# Reshaping an antibody Fv against the protease Prp

A cysteine at the start of a helix marks the site studied here, on the ribosomal processing cysteine protease Prp from Carboxydocella. The binder was an antibody Fv, made of a heavy and a light variable domain. Every structure described was a prediction, and every effect on binding was computed from those structures rather than measured.

Target sequence, possibly a single domain of the protein: MITIEIFRTGTGEIKAYRFSGHAGARRPGETYDFLCGVVSMLALAITNGLTEVAGVEPRELTVADGYLYCVLPDNLAADRRLQARVLTETLALNAEQLSADHPEHVTVIKRRWT

Starting Fv: VH: QVQLQESGPGLVKPSETLSLTCTVSGGSVSSSSYSWGWIRQPPGKGLEWIGSILDSEYSSYNPSLKSRVTISVDTSKNQFSLKMNSMTAADTAVYYCARTDNLRSRRGGRVGFVPPDYWGQGTLVTVSS VL: QSALTQPPSVSGAPGQRVAISCTGSSANIGPFHYVHWYQQLPRTAPKLLIYGNNQRASGVPDRFSGSQSGTSASLVITGLQPEDEADYFCQSSGLFSGLSVFGTGTKVTVL

Folding the sequences together gives this model.
């Protein structure tokens, strides 16, 4: 089970996201866990999109075995804040689709950022 | 400087439970930036990942060992521990504790996975009647 | 869980080039998996040489290099020196695969 936590502020903006766990979706006779690849691509693509495309440096970024946690910085200029919003809402959209398509392996949890 | 020191019994009887402790000095075991892990090496053989724990909560285990392994953190003693049930002769090995710095910086590159940066000296555990 | 396959030993004369292969499968080497390399001197803990397929750890000479292609990885030592005689292990890790596996190990002998 992979858990994807989306942390939103009181205004609804995504402030942080966390991926934790392992997919466990390997079919009998397969050597590759397809959902592991899909979830890794989603987590890394959005995170690299923030750092390498939008130039947004996370306040916190932790990557470990079965774990990724990213916290957005507090004081973004308007154009970078918009770019970060597009990227993080894209992450949330695709995380919800993965959970809907693979509910036994992926769950999305909405959290309040405090 | 962070230092890791394994402690525990050097001899364990078959079917008994191994309990090892790693004492962390020069840093905090409760830091959310670090994973704390265990690796073992049978004499004259290769390394085997046992598992790790992050932030006292997020654990990951080698699937072949998962049913009999627990890693836990004691923040009051600045330690983390390995408990392994049902020991056999095949479990005879040098056991290492290790730290992984999981903080990913954007220094000239993309986000990537970083392996352990500090290892203990290791402790030999022999499983014998 | 399968170990990554390495040759048991390789050898070379001082100044020569040696290569150590690390062979896996799509489950442990390839997309979304990273290969690391360790040097282990006798009776010591392993020391990180290469991480993330091709990044040298701090203080590691540039005669050590790593690469990954398909389901295999390689550690290359150029300008082989007597102090390079050691055991070398590869390791693969994936972010969410639940697999972290080491290679079988390779003894490098300097002739």
């Amino acid at each position: 089970m992979i858990t994807i936590e989306i942390f939103r502020t009181g205004t609804g903006e995504i402030k942080a996201y966390r991926f934790s766990g392992h997919a466990g979706a390997r079919r009998p006779g397969e050597t590759y866990d397809f959902l592991c690849g899909v979830v890794s691509m989603l987590a890394l693509a959005i995170t690299n999109g923030l750092t390498e495309v939008a130039g947004v440096e996370p306040r916190e970024l932790t990557v470990a075995d079965g774990y990724l946690y990213c916290v957005l910085p507090d004081n973004l200029a308007a154009d970078r804040r918009l770019q970060a919003r597009v990227l993080t809402e894209t992450l949330a959209l695709n995380a919800e689709q993965l959970s809907a398509d693979h509910p036994e392996h992926v769950t999305v949890i909405k959290r309040r950022w405090t | 400087q962070v230092q890791l020191q394994e402690s525990g019994p050097g001899l364990v009887k078959p079917s008994e439970t191994l309990s090892l402790t790693c004492t962390v000095s020069g840093g905090s075991v409760s830091s959310s930036s670090y994973s704390w892990g265990w690796i073992r090496q049978p004499p004259g053989k290769g390394l085997e990942w046992i598992g790790s724990i992050l932030d006292s909560e997020y654990s990951s285990y080698n699937p072949s060992l998962k049913s009999r392994v627990t890693i836990s953190v004691d923040t009051s003693k600045n330690q983390f521990s390995l408990k392994m049930n049902s020991m056999t002769a095949a479990d005879t090995a040098v056991y290492y504790c290790a730290r992984t710095d999981n903080l990913r910086s954007r220094r000239g590159g993309r986000v990537g996975f970083v392996p352990p940066d500090y290892w203990g000296q290791g402790t030999l555990v022999t499983v014998s009647s | 869980q399968s170990a990554l396959t390495q040759p048991p030993s390789v050898s070379g004369a001082p100044g020569q080039r040696v290569a150590i292969s690390c062979t896996g499968s799509s489950a442990n080497i390839g997309p979304f998996h990273y290969v690391h390399w360790y040097q282990q001197l006798p009776r010591t803990a392993p020391k990180l040489l290469i991480y993330g397929n091709n990044q040298r750890a701090s203080g590691v000479p540039d005669r050590f290099s790593g690469s990954q292609s398909g389901t295999s990885a390689s550690l290359v030592i150029t300008g082989l020196q007597p102090e390079d005689e050691a055991d070398y292990f590869c390791q693969s890790s994936g972010l969410f695969s639940g697999l972290s596996v080491f290679g079988t190990g390779t003894k490098v002998t300097v002739l």

Binder residues carry the prefix H: or L: for the heavy or light chain, and target residues carry none. Numbering is sequential along each chain and follows no antibody scheme.

In the starting model, the light chain lay near the cysteine, C36, and along its helix, with L:F96 among I2, F19, V39 and S40. The heavy-chain loop CDR-H3 covered L44, N48 and the strand from L61 to A64, while CDR-H2 met S20, H22, D65 and Y67. Each trial made one mutation in the best design so far and was judged against that design.

## The heavy-chain loops

Trial 1 made H:S105→G in CDR-H3, for which the model expected binding to hold. Neither serine nor glycine kept a lasting contact with the target, so removing the side chain apparently cost little. The serine was retained.

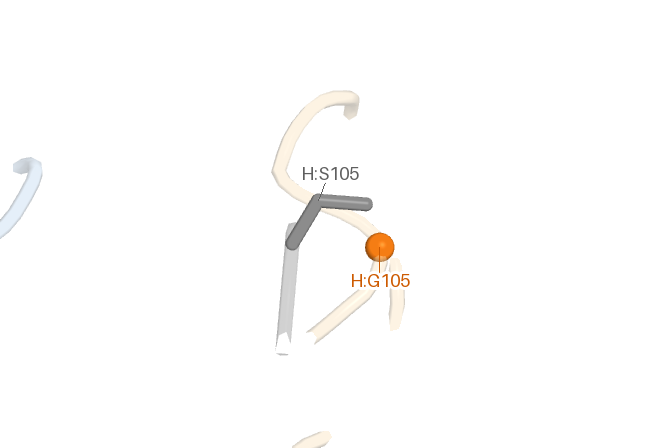
The site of H:S105→G, with no target residue near enough to draw; close-ups show the old side chain in gray, the new in orange and target residues in blue. Each close-up shows one of several predicted models, with close polar atoms joined by dashes; the text counts only contacts that most of the models share.

In trial 2, with H:S60→A in CDR-H2, predicted binding appeared unaffected. The serine had hydrogen-bonded to H22 and D65, whereas alanine, lacking a hydroxyl, only grazed them. H:Y58 also left S20, and the backbone of L:F96 lost its hydrogen bond to H22. These polar contacts may have offered little net gain over bonds to water. The mutation was not kept.

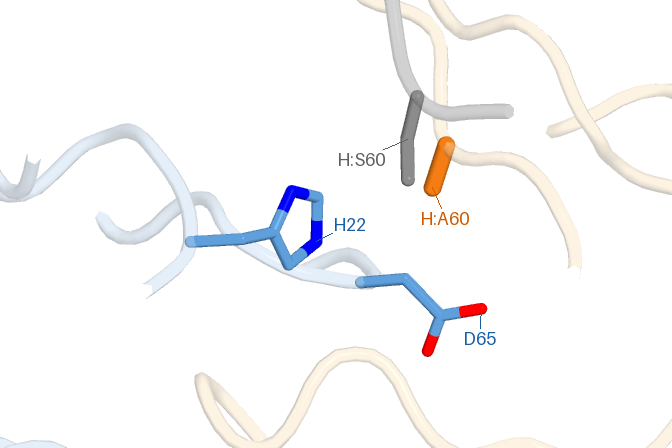
H:S60→A beside H22 and D65.

After H:P115→G in trial 3, the computed affinity was higher. Neither residue at this CDR-H3 position engaged the target. Elsewhere, L:F96 gained a main-chain hydrogen bond with A23 and lost contact with Y67, while H:N102 left A64. Proline restricts the backbone and glycine frees it, so the loop may have settled differently and shifted the whole fit. The mutation was carried forward.

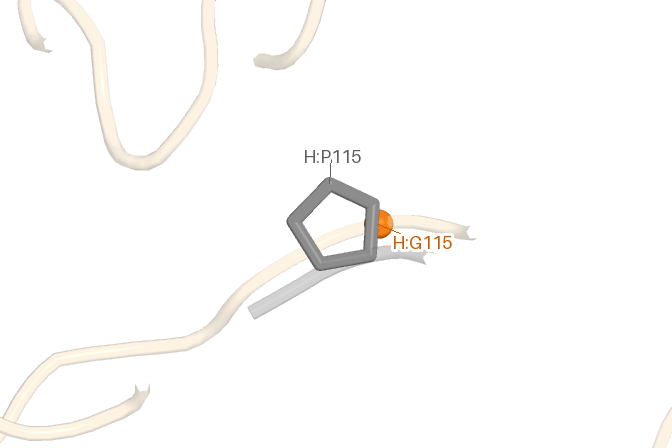
The site of H:P115→G, with no target residue close enough to appear.

## The pocket at F19 and the strand at A64

When L:F96→L was applied in trial 4, the modelled interaction weakened. In CDR-L3, the phenylalanine had rested against I2, F19, V39, S40 and G66. Leucine kept F19, V39 and G66 but lost I2, S40 and the main-chain bond to A23. A new contact between L:L95 and L68 did not compensate. This largely nonpolar pocket seemed to need the reach of the ring, and phenylalanine stayed.

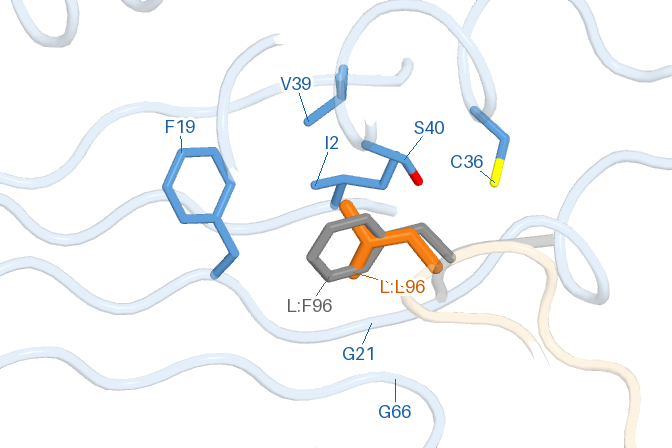
L:F96→L among I2, F19, G21, C36, V39, S40 and G66.

Relative to the best design so far, H:S35→P in trial 5 weakened the predicted association. This CDR-H1 serine had only brushed A64, and proline made fuller contact with it. However, H:Y58 lost its hydrogen bond and packing with R18, and H:R106 left T51. Proline may have distorted a backbone that helped position the neighbouring loops. It was discarded.

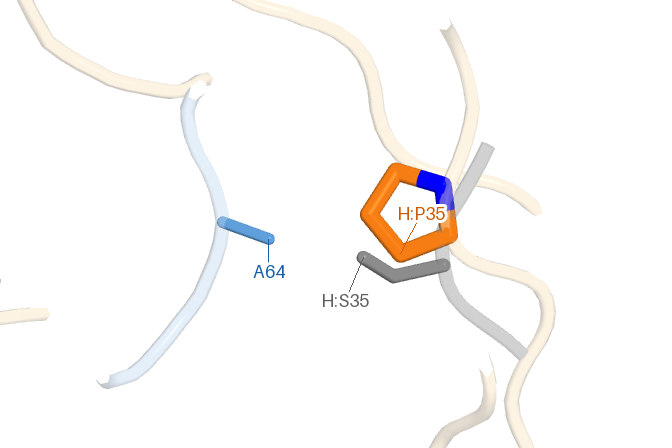
H:S35→P next to A64.

Trial 6 introduced H:S105→A, and the binder's computed hold was neither tighter nor looser. By this stage the serine lay against V63, a contact that alanine did not maintain. Together with the glycine result, this suggested that the serine side chain contributed little. The design was left unchanged.

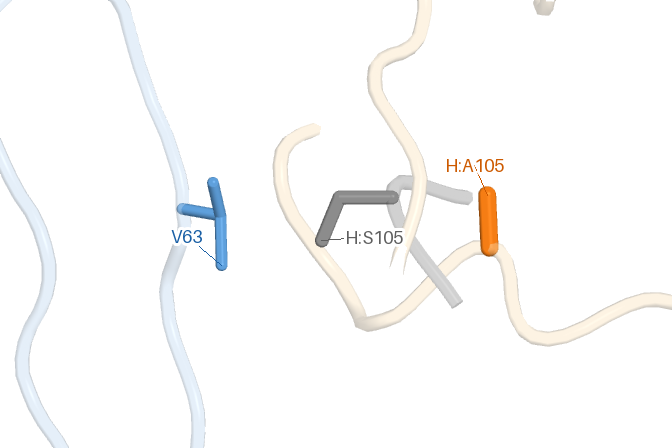
H:S105→A near V63.

## The helical face

For L:Y34→F in trial 7, the model expected binding to rise. The CDR-L1 tyrosine had made only a glancing contact with L44, and phenylalanine had no persistent contact in this model. The gains lay elsewhere, as H:R106 reached L61 and L:F96 returned to Y67. Removing a hydroxyl near a nonpolar surface could have eased the fit, but the local contacts did not explain the result. The mutation joined the best design so far.

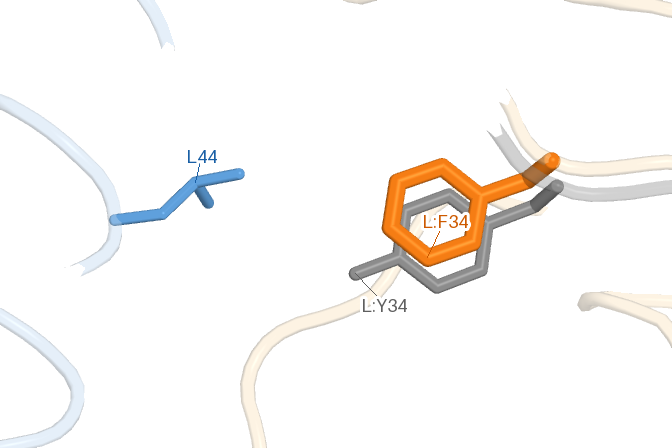
L:Y34→F near L44.

With H:R110→F in trial 8, predicted binding appeared diminished. The CDR-H3 arginine had lain against E52 and hydrogen-bonded to it through its backbone, whereas phenylalanine lay against N48. The loop's contacts were rearranged: H:L103 gained a main-chain bond with V63 and H:V111 reached L61, but H:S105 left V63, H:R106 left L61 and H:G109 lost its backbone bond to T51. A positive side chain probably suited the acidic end of the helix better than a hydrophobic ring did. Arginine was retained.

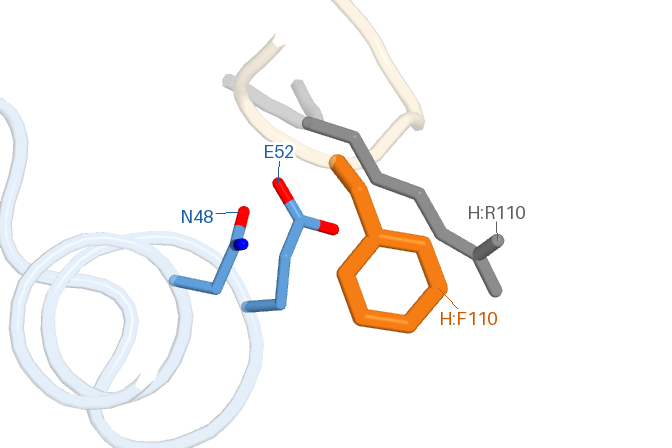
H:R110→F with N48 and E52.

After L:F32→G in trial 9, the modelled affinity was lower. This CDR-L1 ring had covered G37, S40 and M41, while glycine merely skimmed S40, M41 and L44. L:L95 gained contact with V63, but H:Y58 lost its hydrogen bond to R18. Having no side chain, G37 leaves room on the helix for a bulky partner, and a second glycine presumably left that space unfilled. The mutation was dropped.

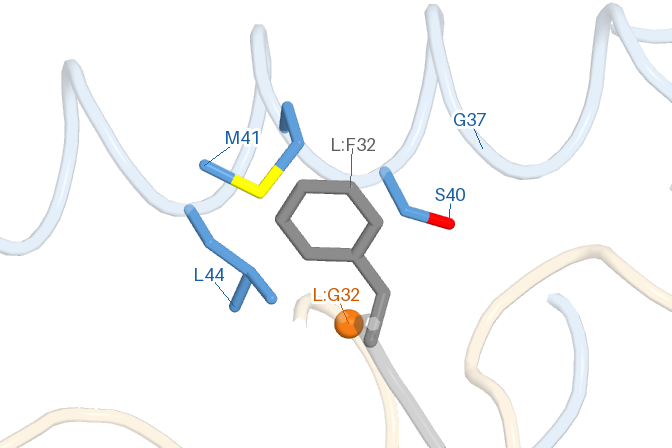
L:F32→G facing G37, S40, M41 and L44.

## Around L44, V63 and A64

When H:S35→G was applied in trial 10, predicted binding weakened sharply. The model could no longer place the Fv on the target with any confidence, so there were no new contacts to interpret. The serine's faint contact with A64 could hardly explain this. Since both rigid proline and flexible glycine fared worse, serine more likely supported the Fv's own loop structure, and it remained.

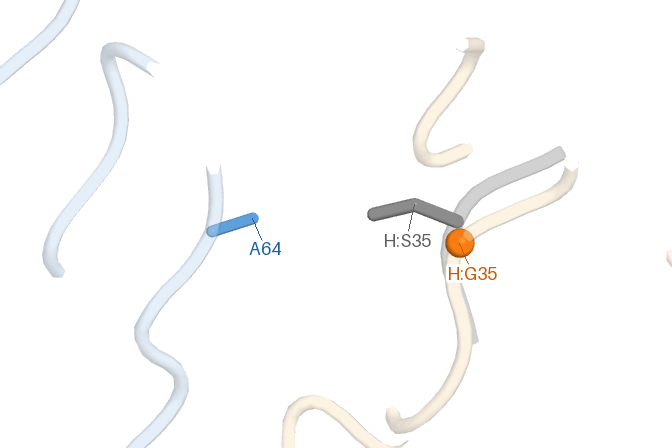
H:S35→G beside A64.

Compared with the best design so far, H:V111→E in trial 11 weakened the computed association. In CDR-H3, the valine had nestled among L44, T47, N48 and V63, with a backbone hydrogen bond to N48. Glutamate held none of these contacts, and the links from H:S105 to V63, H:R106 to L61 and H:G109 to T51 also disappeared. Burying a charge in this partly hydrophobic hollow was probably too costly. Valine stayed.

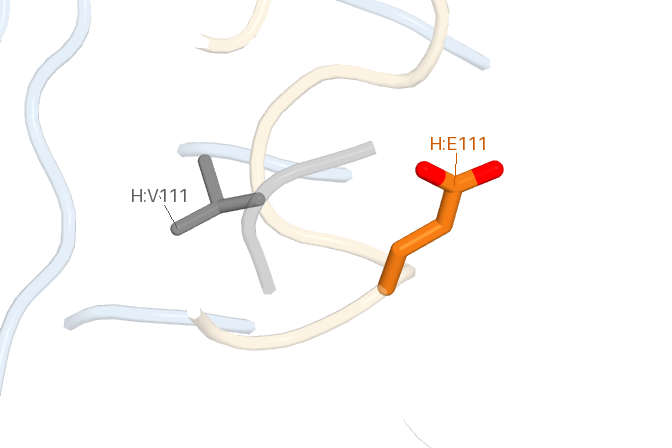
H:V111→E, with the old binder laid onto the new pose and no target residue near enough to draw.

Trial 12 made H:F113→L, and the binder's predicted hold became tighter. The CDR-H3 phenylalanine had lain against A64 and D65, whereas leucine met V63 and A64. Exchanging an acidic neighbour for a nonpolar one plausibly gave this hydrophobic side chain a better match. The mutation was carried forward.

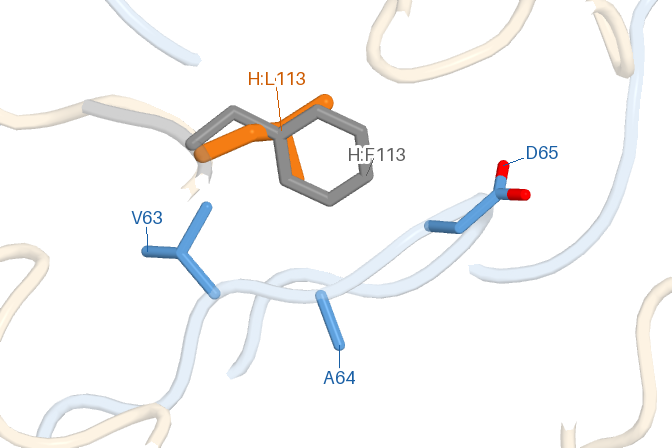
H:F113→L against V63, A64 and D65.

For L:F32→L in trial 13, the model expected binding to stay about level. Phenylalanine now touched G37, S40, M41 and L44, of which leucine kept G37 and M41, and H:N102 lost contact with T62. Set beside the glycine result, this implied that hydrophobic bulk mattered here more than aromatic character. Phenylalanine was kept.

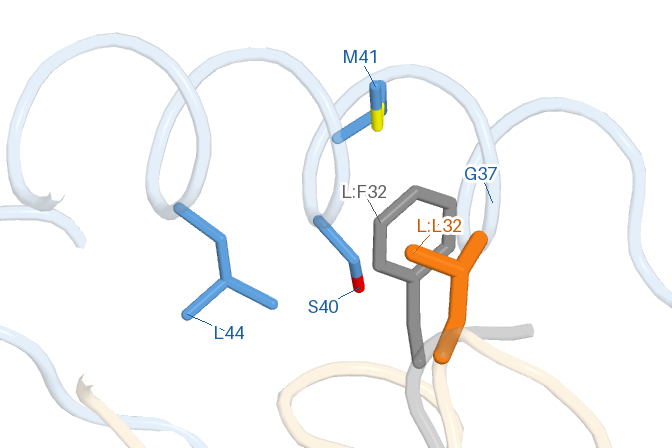
L:F32→L with G37, S40, M41 and L44.

In the presence of H:N102→R, tested in trial 14, computed binding appeared reduced. Both residues touched T62, and the backbone of L:G98 gained a hydrogen bond to H22. However, H:R106 lost its salt bridge with E57 and its contact with L61, and H:S105 left V63. Another long, positive side chain in the arginine-rich CDR-H3 may have crowded or repelled its neighbours. Asparagine was retained.

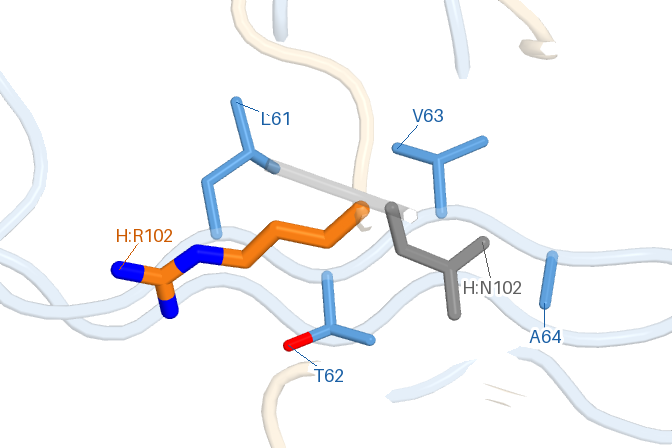
H:N102→R beside L61, T62, V63 and A64.

After H:V111→F in trial 15, the predicted affinity was lower. The ring kept valine's contacts with L44, N48 and V63 and added T47 and L61, while H:Y58 came to rest against R18. Yet the backbone hydrogen bond to N48 was lost. The larger side chain may have pushed the main chain away, and since glutamate also lacked this bond, the hollow seemed to favor a compact, nonpolar residue. The mutation was not adopted.

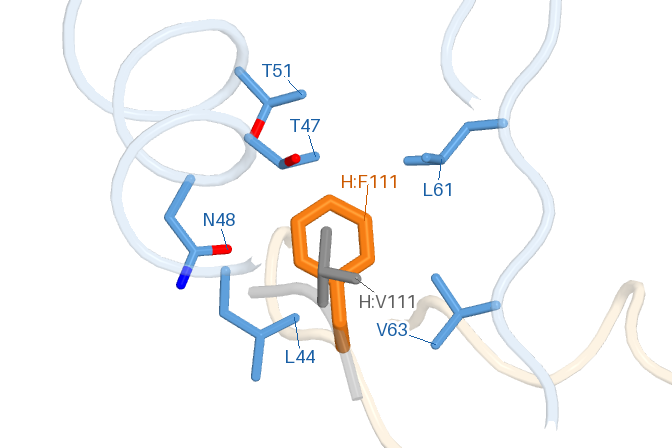
H:V111→F among L44, T47, N48, T51, L61 and V63.

## The assembled interface

The best design overall combined H:P115→G, L:Y34→F and H:F113→L. It was predicted to bind far better than the starting Fv, although the modelled interface was only moderately confident. In this model, L:F34 did rest against L44.

Final Fv: VH: QVQLQESGPGLVKPSETLSLTCTVSGGSVSSSSYSWGWIRQPPGKGLEWIGSILDSEYSSYNPSLKSRVTISVDTSKNQFSLKMNSMTAADTAVYYCARTDNLRSRRGGRVGLVGPDYWGQGTLVTVSS VL: QSALTQPPSVSGAPGQRVAISCTGSSANIGPFHFVHWYQQLPRTAPKLLIYGNNQRASGVPDRFSGSQSGTSASLVITGLQPEDEADYFCQSSGLFSGLSVFGTGTKVTVL

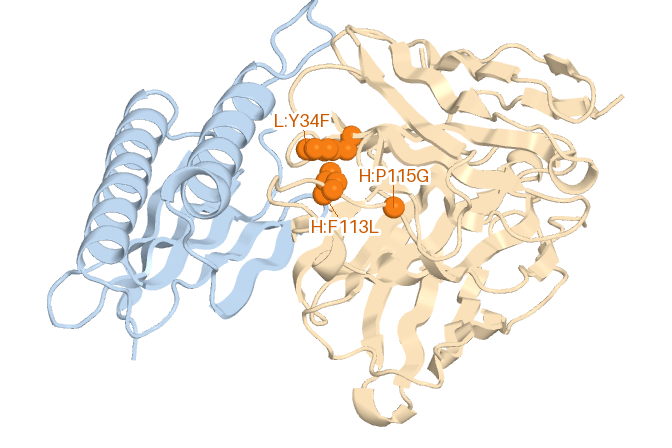
The whole final complex, with the target in pale blue, the binder in pale orange and side chains that differ from the start as orange spheres.

## What Prp asks of a binder

The predictions favored an interface carried by hydrophobic side chains of well-matched size. These were an aromatic ring at L:96 for the pocket around I2, F19 and V39, phenylalanine or leucine at L:32 over G37 and M41, and leucine at H:113 against V63 and A64. At H:111 they favored valine between L44 and V63, with its backbone bonded to N48.

Around this core, the models preferred arginine at H:110 near E52, asparagine at H:102, phenylalanine at L:34, glycine at H:115 and serine at H:35, although the last three seemed to act largely indirectly. H:S60 and H:S105 tolerated the small replacements tried.

The predictions argued against a negative charge or a large ring at H:111, a smaller side chain at L:96, glycine at L:32, phenylalanine at H:110, arginine at H:102, and proline or especially glycine at H:35. Added contact was not enough in itself, and tended to disappoint when it displaced a hydrogen bond nearby.